Side-chain swaps in a nanobody against a TetR-type protein

The target was an HTH tetR-type domain-containing protein: MPVDGRVARGDATRRIVLRRAVDIASVEGLDGLSLGRLATELDLSKSGVFALFGSKEELQLAAVETASAIFAENVVEPTLEVEQGIARLRALCANWLDYSERRVFPGGCFFFNTGAEFDARTGRVHDAVANASRAFAQFIRSTAVEARKAGHLRESVDVNRLAFELHALGRAANADSVMFGGTEPYALARAAITARLDAAAVP

The starting nanobody, numbered sequentially like the target, was: EVQLVESGGGLVQPGGSLTLSCAASGFIIVFFPMAWYRQAPGKKRELVAYILRVGSADYMKSVKGRFTISRDNAKNSVYLQMNSLRAEDTAVYYCAAGFRPDRFKYWGQGTLVTVSS

Co-folded model of the target and the binder:
């Protein structure tokens, strides 16, 4: 197959390099990535690693794609397996906080950290990070919309405001835990999210 | 639930052009690599093109330079622009979505493209 599985399935070496790149970027930012550093760290030839990506920008884009795949696998996929409605919305929030708390990426949520790094910039990497962040905000909102359509949330609920509030609570938990350590911010966020969803739910 | 609906197939002469569309519902495509597959009668389904979340695309060798995959996240849709069509492009074309570019979980019903004089 000319579009064979090498790009779609990922080269094994390419996958190893990108997994390390995503972990580095989650702590040090996408600006901290270096093809030479990755080659040295992974005991690979510099020319071999350069052949995989060609430039720092292409490495950064591949890292965003890899992080997006990991995020989708840990948060989006398990959420979509829960029945549509408030149960899915509760699962979304739980899966998202678990992903952040478990340090699926060592620096916390990849997209909050890289979002802050690139928010005021322009270019392909900014666009990729912004699109991923917007996608997650839209996922929360659309899940809330469907929960209201199913009759699980009161018709008076402002789904835009609800989605913003849920997103803000998770963002605060991630930021505080990464900055100060510990898991207390996640306990606070879970309690606040539960209270907010219970208040929005049809009794 | 998750649905992918293809449209735009039809009969076209060799050398002609056609645009396929795939509208998604039940999810937001921005989280997914998206792909077009095709299956000619009596043949195995084959990957035609895919497009990653970040917009990077790749194509099977025989369509490279003739076909363009694109995504419109605002319209929740994926497109395949097919130019310089040949008889061997005759197939049912399927839109696919998955969480990884090498594992597609969601599939459309397909749209028939016939290239014939």
């Amino acid at each position: 197959m000319p579009v064979d599985g090498r790009v779609a399935r990922g080269d094994a070496t390419r996958r190893i390099v990108l997994r390390r790149a995503v972990d580095i970027a989650s702590v040090e930012g996408l600006d901290g990535l270096s093809l030479g550093r990755l080659a040295t760290e992974l005991d690979l030839s510099k020319s071999g690693v350069f052949a995989l990506f060609g430039s720092k920008e292409e490495l950064q884009l591949a890292a965003v794609e890899t992080a997006s795949a990991i995020f989708a696998e840990n948060v989006v996929e398990p959420t979509l397996e829960v029945e549509q409605g408030i149960a899915r919305l509760r699962a979304l929030c739980a899966n998202w906080l678990d992903y952040s708390e478990r340090r699926v990426f060592p620096g916390g949520c990849f997209f909050f950290n890289t979002g802050a790094e690139f928010d005021a910039r322009t270019g392909r990497v900014h666009d990729a990070v912004a699109n991923a962040s917007r996608a997650f905000a839209q996922f929360i909102r659309s899940t809330a919309v469907e929960a209201r359509k199913a009759g699980h949330l009161r018709e008076s609920v402002d789904v835009n405001r609800l989605a913003f509030e849920l997103h803000a609570l998770g963002r605060a938990a991630n930021a505080d835990s990464v900055m100060f350590g510990g898991t207390e911010p996640y306990a606070l966020a879970r309690a606040a999210i539960t209270a907010r969803l219970d208040a929005a739910a049809v009794p | 639930e998750v649905q992918l609906v293809e449209s735009g197939g039809g009969l076209v002469q060799p050398g002609g052009s056609l645009t396929l569309s795939c509208a998604a519902s039940g999810f937001i495509i921005v989280f997914f690599p998206m792909a077009w597959y095709r299956q000619a009668p009596g043949k195995k389904r084959e990957l035609v093109a895919y497009i990653l979340r970040v917009g990077s695309a790749d194509y099977m060798k025989s369509v490279k330079g003739r076909f363009t995959i694109s995504r419109d996240n605002a319209k929740n849709s994926v497109y395949l622009q097919m130019n310089s069509l040949r008889a061997e492009d005759t197939a049912v074309y399927y839109c696919a979505a998955g969480f990884r570019p090498d594992r597609f979980k969601y599939w459309g019903q397909g749209t028939l493209v016939t290239v014939s004089s």

All structures and binding outcomes here are a model's predictions, computed rather than measured.

The first mutant, V54W in CDR2, scored below the starting design. The nanobody's Val54 had rested against the target's Val64, Glu65 and Ala128, with a backbone hydrogen bond to Glu65. With tryptophan there, the model could not place the nanobody reliably, perhaps because the large ring did not fit where valine had.

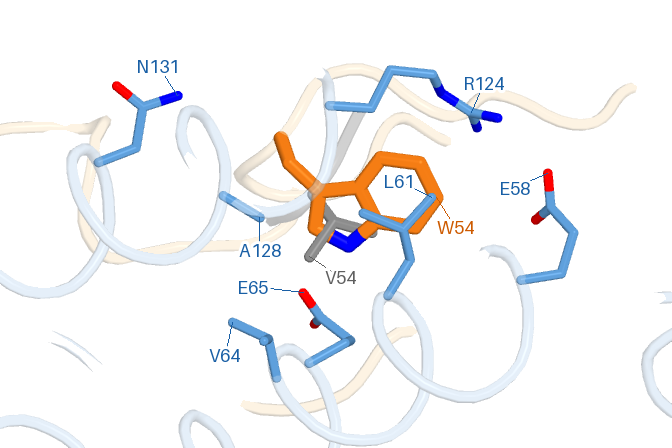
V54W near target Val64, Glu65 and Ala128, with the old side chain in gray, the new one in orange and target residues in blue. Throughout, dashed lines are the polar contacts of just the one model drawn; the discussion ignores those that don't recur across predictions.

Next door, R53H was predicted to be damaging. Arg53 had lain along the target's Glu65, Ser68 and Ala69, making both a salt bridge and a backbone hydrogen bond to Glu65. Histidine is shorter and mostly uncharged, so it was probably a poor partner for that acid, though no dependable bound structure emerged to check.

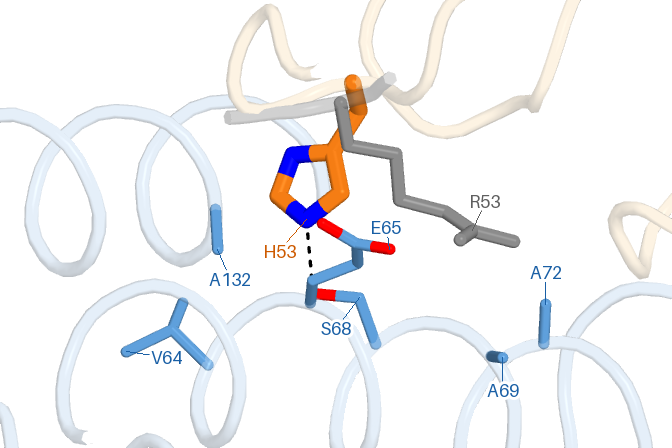
R53H with target Glu65, Ser68 and Ala69.

Pairing F31L in CDR1 with P101L in CDR3 had a large positive predicted effect, and both swaps were carried forward in the best design so far. Phe31 had sat in a hydrophobic target patch formed by Phe71, Val76, Ala135, Phe136 and Phe139. Leu31 kept Val76, Ala135 and Phe139, and may have fitted more comfortably than the rigid ring. Pro101 had only grazed the target's Ala8, and Leu101 found no lasting partner. This mutant alone could not separate the two swaps.

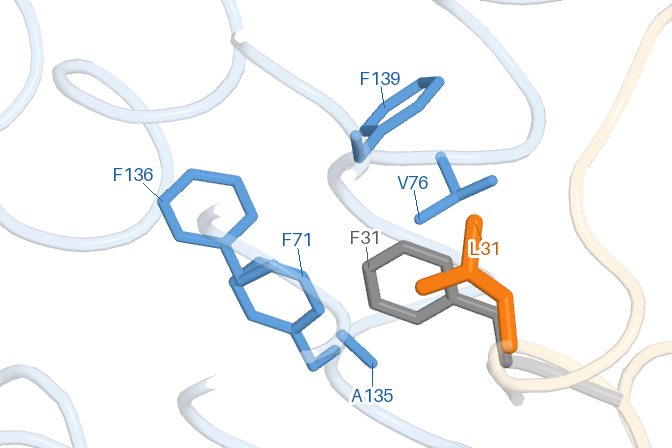
F31L among target Phe71, Val76, Ala135, Phe136 and Phe139.

The CDR3 mutant R100K was expected to be a weaker binder than the best design so far. Lys100 preserved the salt bridge to the target's Glu73 but lost arginine's packing against it, and the nanobody's Lys105 lost its bridge to target Glu77. Arginine's broad, flat tip seemed to offer something beyond charge.

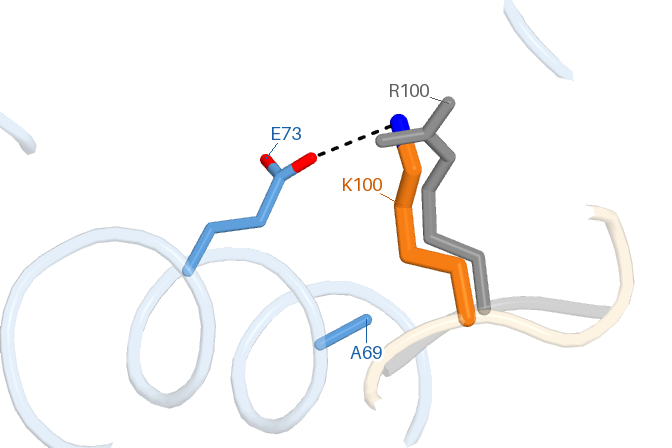
R100K beside target Ala69 and Glu73.

F99Y together with L101P, both in CDR3, scored below the best design so far. Phe99 had covered the target's Ala72, Glu73, Val76 and Glu77, and Tyr99 held all of these except Glu73. Neither leucine nor proline at 101 touched the target consistently. The added hydroxyl may have nudged the ring, although the proline could also have altered the loop.

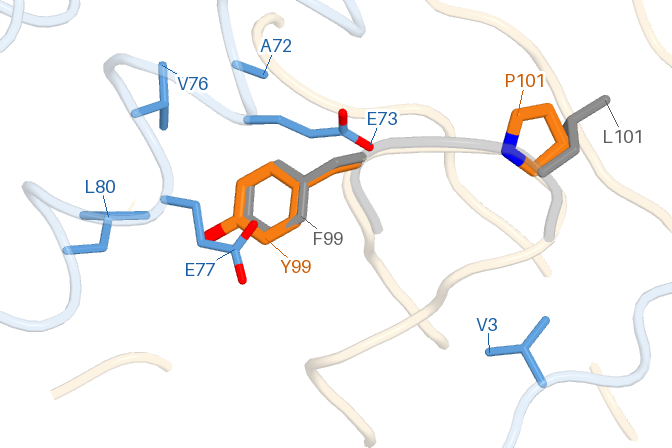
F99Y and L101P with target Val3, Ala72, Glu73, Val76 and Glu77.

D102N was predicted to be tolerated, with no real change, and was not kept. Asp102 in CDR3 had formed a salt bridge with the target's Arg15, whereas the neutral asparagine only brushed target Met1 and Arg15. That bridge apparently contributed little.

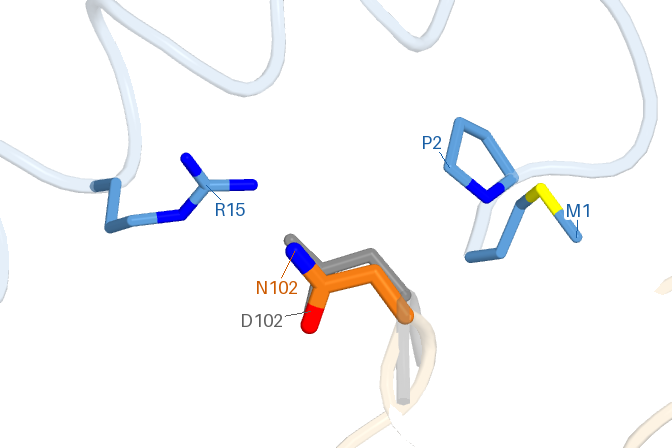
D102N near target Met1, Pro2 and Arg15.

For L31I combined with K105G, the predicted effect was strongly negative. Ile31 hardly reached the target's Val76 and Ala135 and no longer met Phe139, while Gly105 gave up lysine's salt bridges to target Glu77 and Glu81. The nanobody shifted, and its Arg103 lost a bridge to target Glu73. Isoleucine's branching close to the backbone, the missing charge or both could have been responsible.

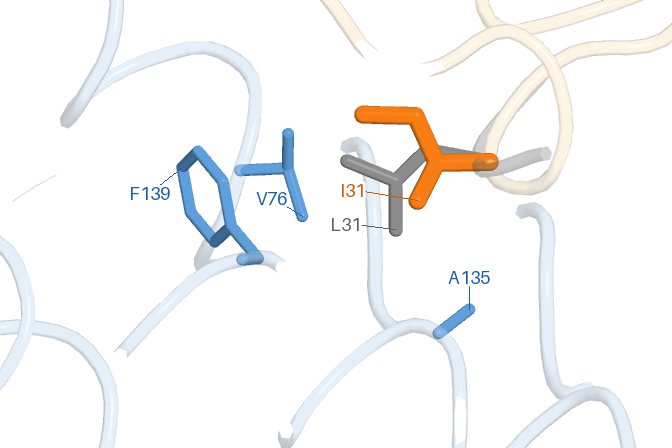
L31I with target Val76, Ala135 and Phe139.

L101P on its own scored about level with the best design so far, so Leu101 stayed. Neither residue made a stable contact with the target. Because this mutant differed from the start only by F31L, it assigned the earlier large gain to Leu31. It also suggested that tyrosine had been the costly half of the F99Y and L101P pair.

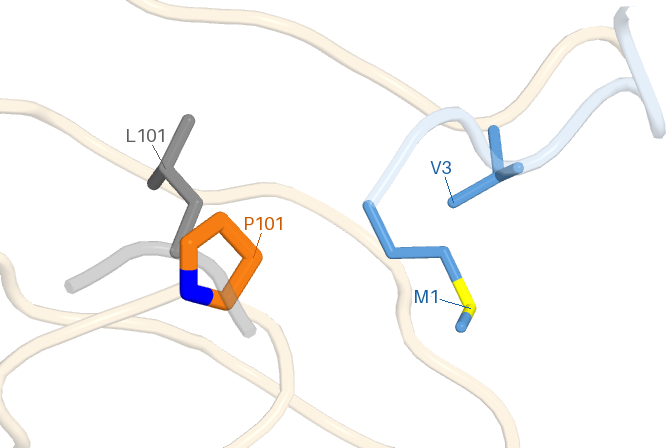
L101P near target Met1 and Val3.

In CDR1, the predicted effect of P33T was neutral, and proline was retained. Both side chains only skimmed the target's Glu65, so threonine's hydroxyl seemed to find no useful partner. The nanobody's Lys105 picked up packing against target Glu77 without an evident benefit.

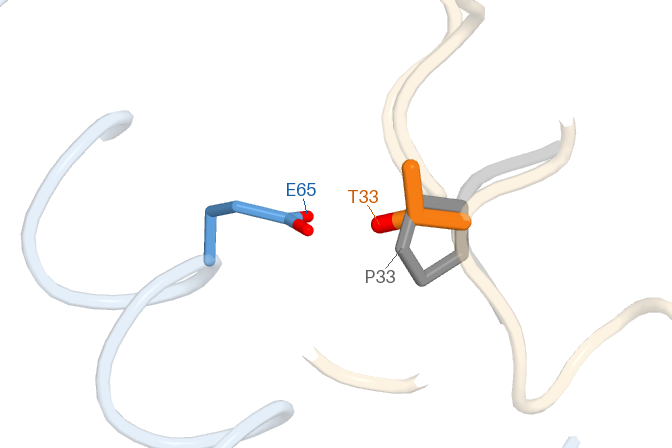
P33T beside target Glu65.

A mutant carrying L52Y and D102N was expected to be a much weaker binder. Tyr52 in CDR2 leaned on the target's Glu65 as leucine had, while Asn102 lost the bridge to target Arg15. Since D102N alone had been tolerated, tyrosine was the likelier cause. The nanobody's Asp58 also came close to the target's Asp4, so making room for the ring may have pushed two negative charges together.

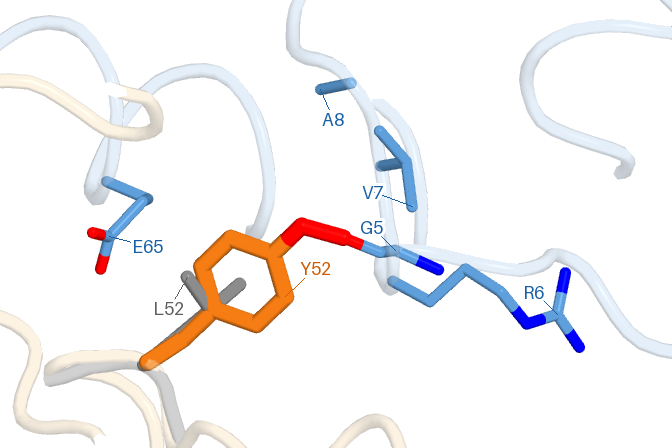
L52Y with target Arg6, Val7, Ala8 and Glu65.

R53N with D102Y scored far below the best design so far. These swaps removed the charges behind two salt bridges, from Arg53 to target Glu65 and from Asp102 to target Arg15, and the model found no convincing way to seat the nanobody. The earlier single swaps pointed toward the loss of Arg53, but a bulky tyrosine at 102 could not be ruled out.

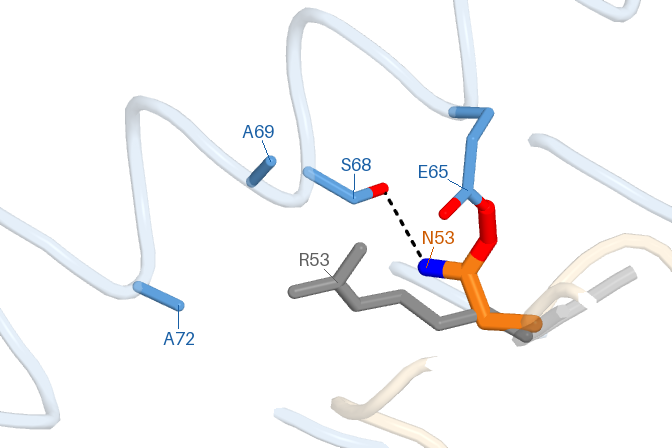
R53N with target Glu65, Ser68, Ala69 and Ala72.

F99K was predicted to be highly damaging. Where phenylalanine had spanned the target's Ala72, Glu73, Val76 and Glu77, lysine lay against Glu77 alone. The nanobody moved, separating its Arg100 from target Glu73 and its Ile28 from target Phe139. Despite the acids nearby, this stretch of helix appeared to prefer a broad ring to another positive charge.

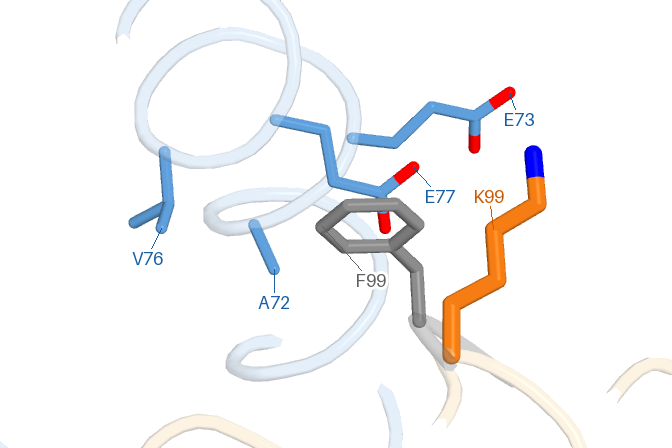
F99K against target Ala72, Glu73, Val76 and Glu77.

The combination of V30G and F99Y was predicted to be advantageous and became the best design so far. Val30 in CDR1 had pressed against the target's Ala135, which Gly30 scarcely reached, and Tyr99 kept target Ala72, Val76 and Glu77 but not Glu73. The nanobody settled differently, bringing its Ile28 onto target Ala135 and its Val54 onto target Val64 and Glu65, while its Lys105 lost the Glu77 bridge. As F99Y had looked unhelpful earlier, removing the valine side chain may have allowed a better fit, but V30G was never tested alone.

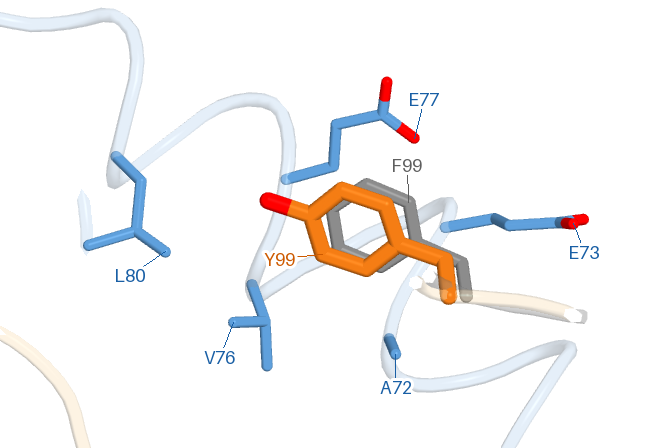
F99Y with target Ala72, Glu73, Val76, Glu77 and Leu80.

Two CDR2 swaps, R53S and S56Q, together had a large negative predicted effect. Ser53 hydrogen-bonded to the target's Glu65 but lacked arginine's salt bridge and its packing along the helix. Gln56 traded serine's faint contact with target Arg124 for a hydrogen bond to target Glu58. The nanobody shifted, and its Leu31 slid from target Val76 and Phe139 to Phe71 and Ala132. The new hydrogen bonds apparently could not make up for what was lost.

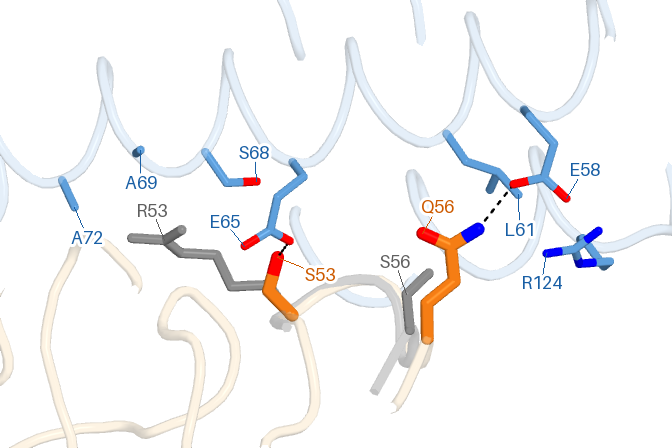
R53S and S56Q with target Glu58, Glu65, Ser68, Ala69 and Arg124.

With G30R, the nanobody was expected to be a far weaker binder. Unlike glycine, Arg30 engaged the target extensively, hydrogen-bonding to Asn131 and Gln138 and lying against Asn131, Arg134 and Ala135. However, this put its positive charge next to that of Arg134, and the nanobody moved so that its Ile28 left target Ala135. Repulsion and bulk probably outweighed the added contacts.

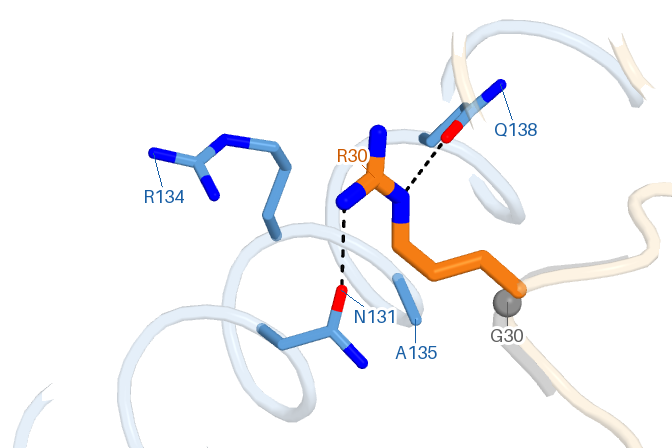
G30R among target Asn131, Arg134, Ala135 and Gln138.

P33V scored above the best design so far and was carried forward. Pro33 had made no consistent contact in this background, and Val33 only grazed the target's Glu65, while the nanobody's Lys105 regained its salt bridge to target Glu77. The direct contacts did not explain the gain, which may have come from a change in how the loops sat.

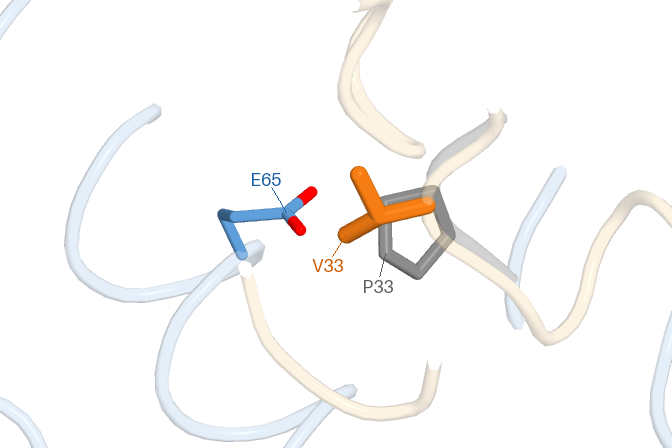
P33V beside target Glu65.

G26A in CDR1 was predicted to be tolerated but brought no gain, and glycine stayed. A glancing contact with the target's Leu80 gave way to an equally light one with its Gln84. This position seemed to lie at the rim of the interface, where an extra methyl group mattered little.

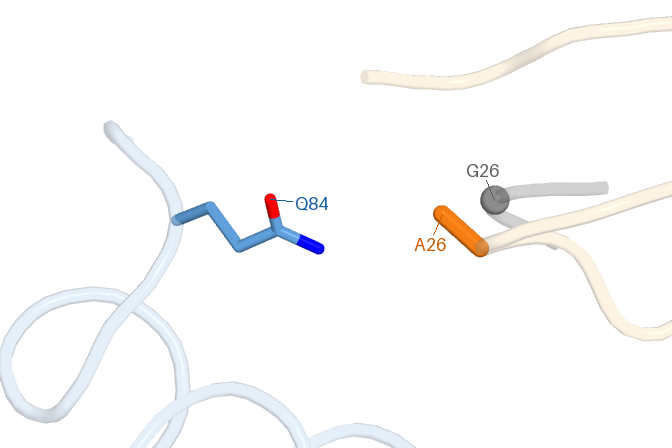
G26A near target Gln84.

The mutant with R53H and Y99K scored far below the best design so far. His53 kept the packing on target Glu65, Ser68 and Ala69 and hydrogen-bonded to Glu65, but made no salt bridge. Lys99 gained a bridge to target Glu77 while giving up Ala72 and Val76. The bridges from the nanobody's Arg100 to target Glu73 and from its Glu1 to target Arg88 also disappeared. Histidine at 53 and lysine at 99 had each been damaging alone, so both probably contributed.

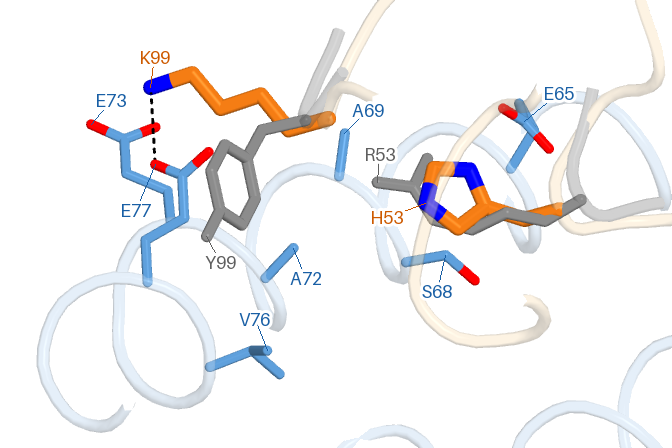
R53H and Y99K with target Glu65, Ser68, Ala69, Ala72, Val76 and Glu77.

The best design overall carried V30G, F31L, P33V, F99Y and P101L. It scored far above the start and had a confidently predicted interface.

Its sequence was: EVQLVESGGGLVQPGGSLTLSCAASGFIIGLFVMAWYRQAPGKKRELVAYILRVGSADYMKSVKGRFTISRDNAKNSVYLQMNSLRAEDTAVYYCAAGYRLDRFKYWGQGTLVTVSS

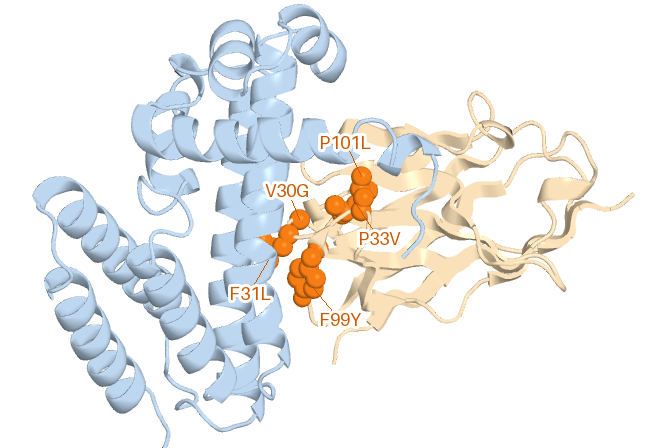
The whole final complex, with the target in pale blue, the nanobody in pale orange and side chains that differ from the start as orange spheres.

Against this target, the predictions favored a binder that fitted the hydrophobic patch around Val76, Ala135 and Phe139 and met the neighboring glutamates with positive charges. On the nanobody, leucine suited position 31 much better than phenylalanine, with Ile28 packing alongside. Position 99 called for an aromatic ring over the target's Ala72 and Val76, though tyrosine came out ahead only in company with Gly30. Valine was preferred to proline at 33, for reasons that remained unclear.

Among the charged contacts, the predictions favored arginine at 53 against target Glu65 and at 100 against target Glu73, each supplying packing as well as a salt bridge. The nanobody's Arg103 and Lys105 continued that pairing along target Glu73, Glu77 and Glu81, although neither was tested alone. The swaps to avoid were large aromatics in place of Leu52 or Val54, shorter neutral residues at 53, lysine at 99 or 100, and arginine at 30, beside the target's Arg134. Alanine at 26, proline at 101 and asparagine at 102 made little predicted difference.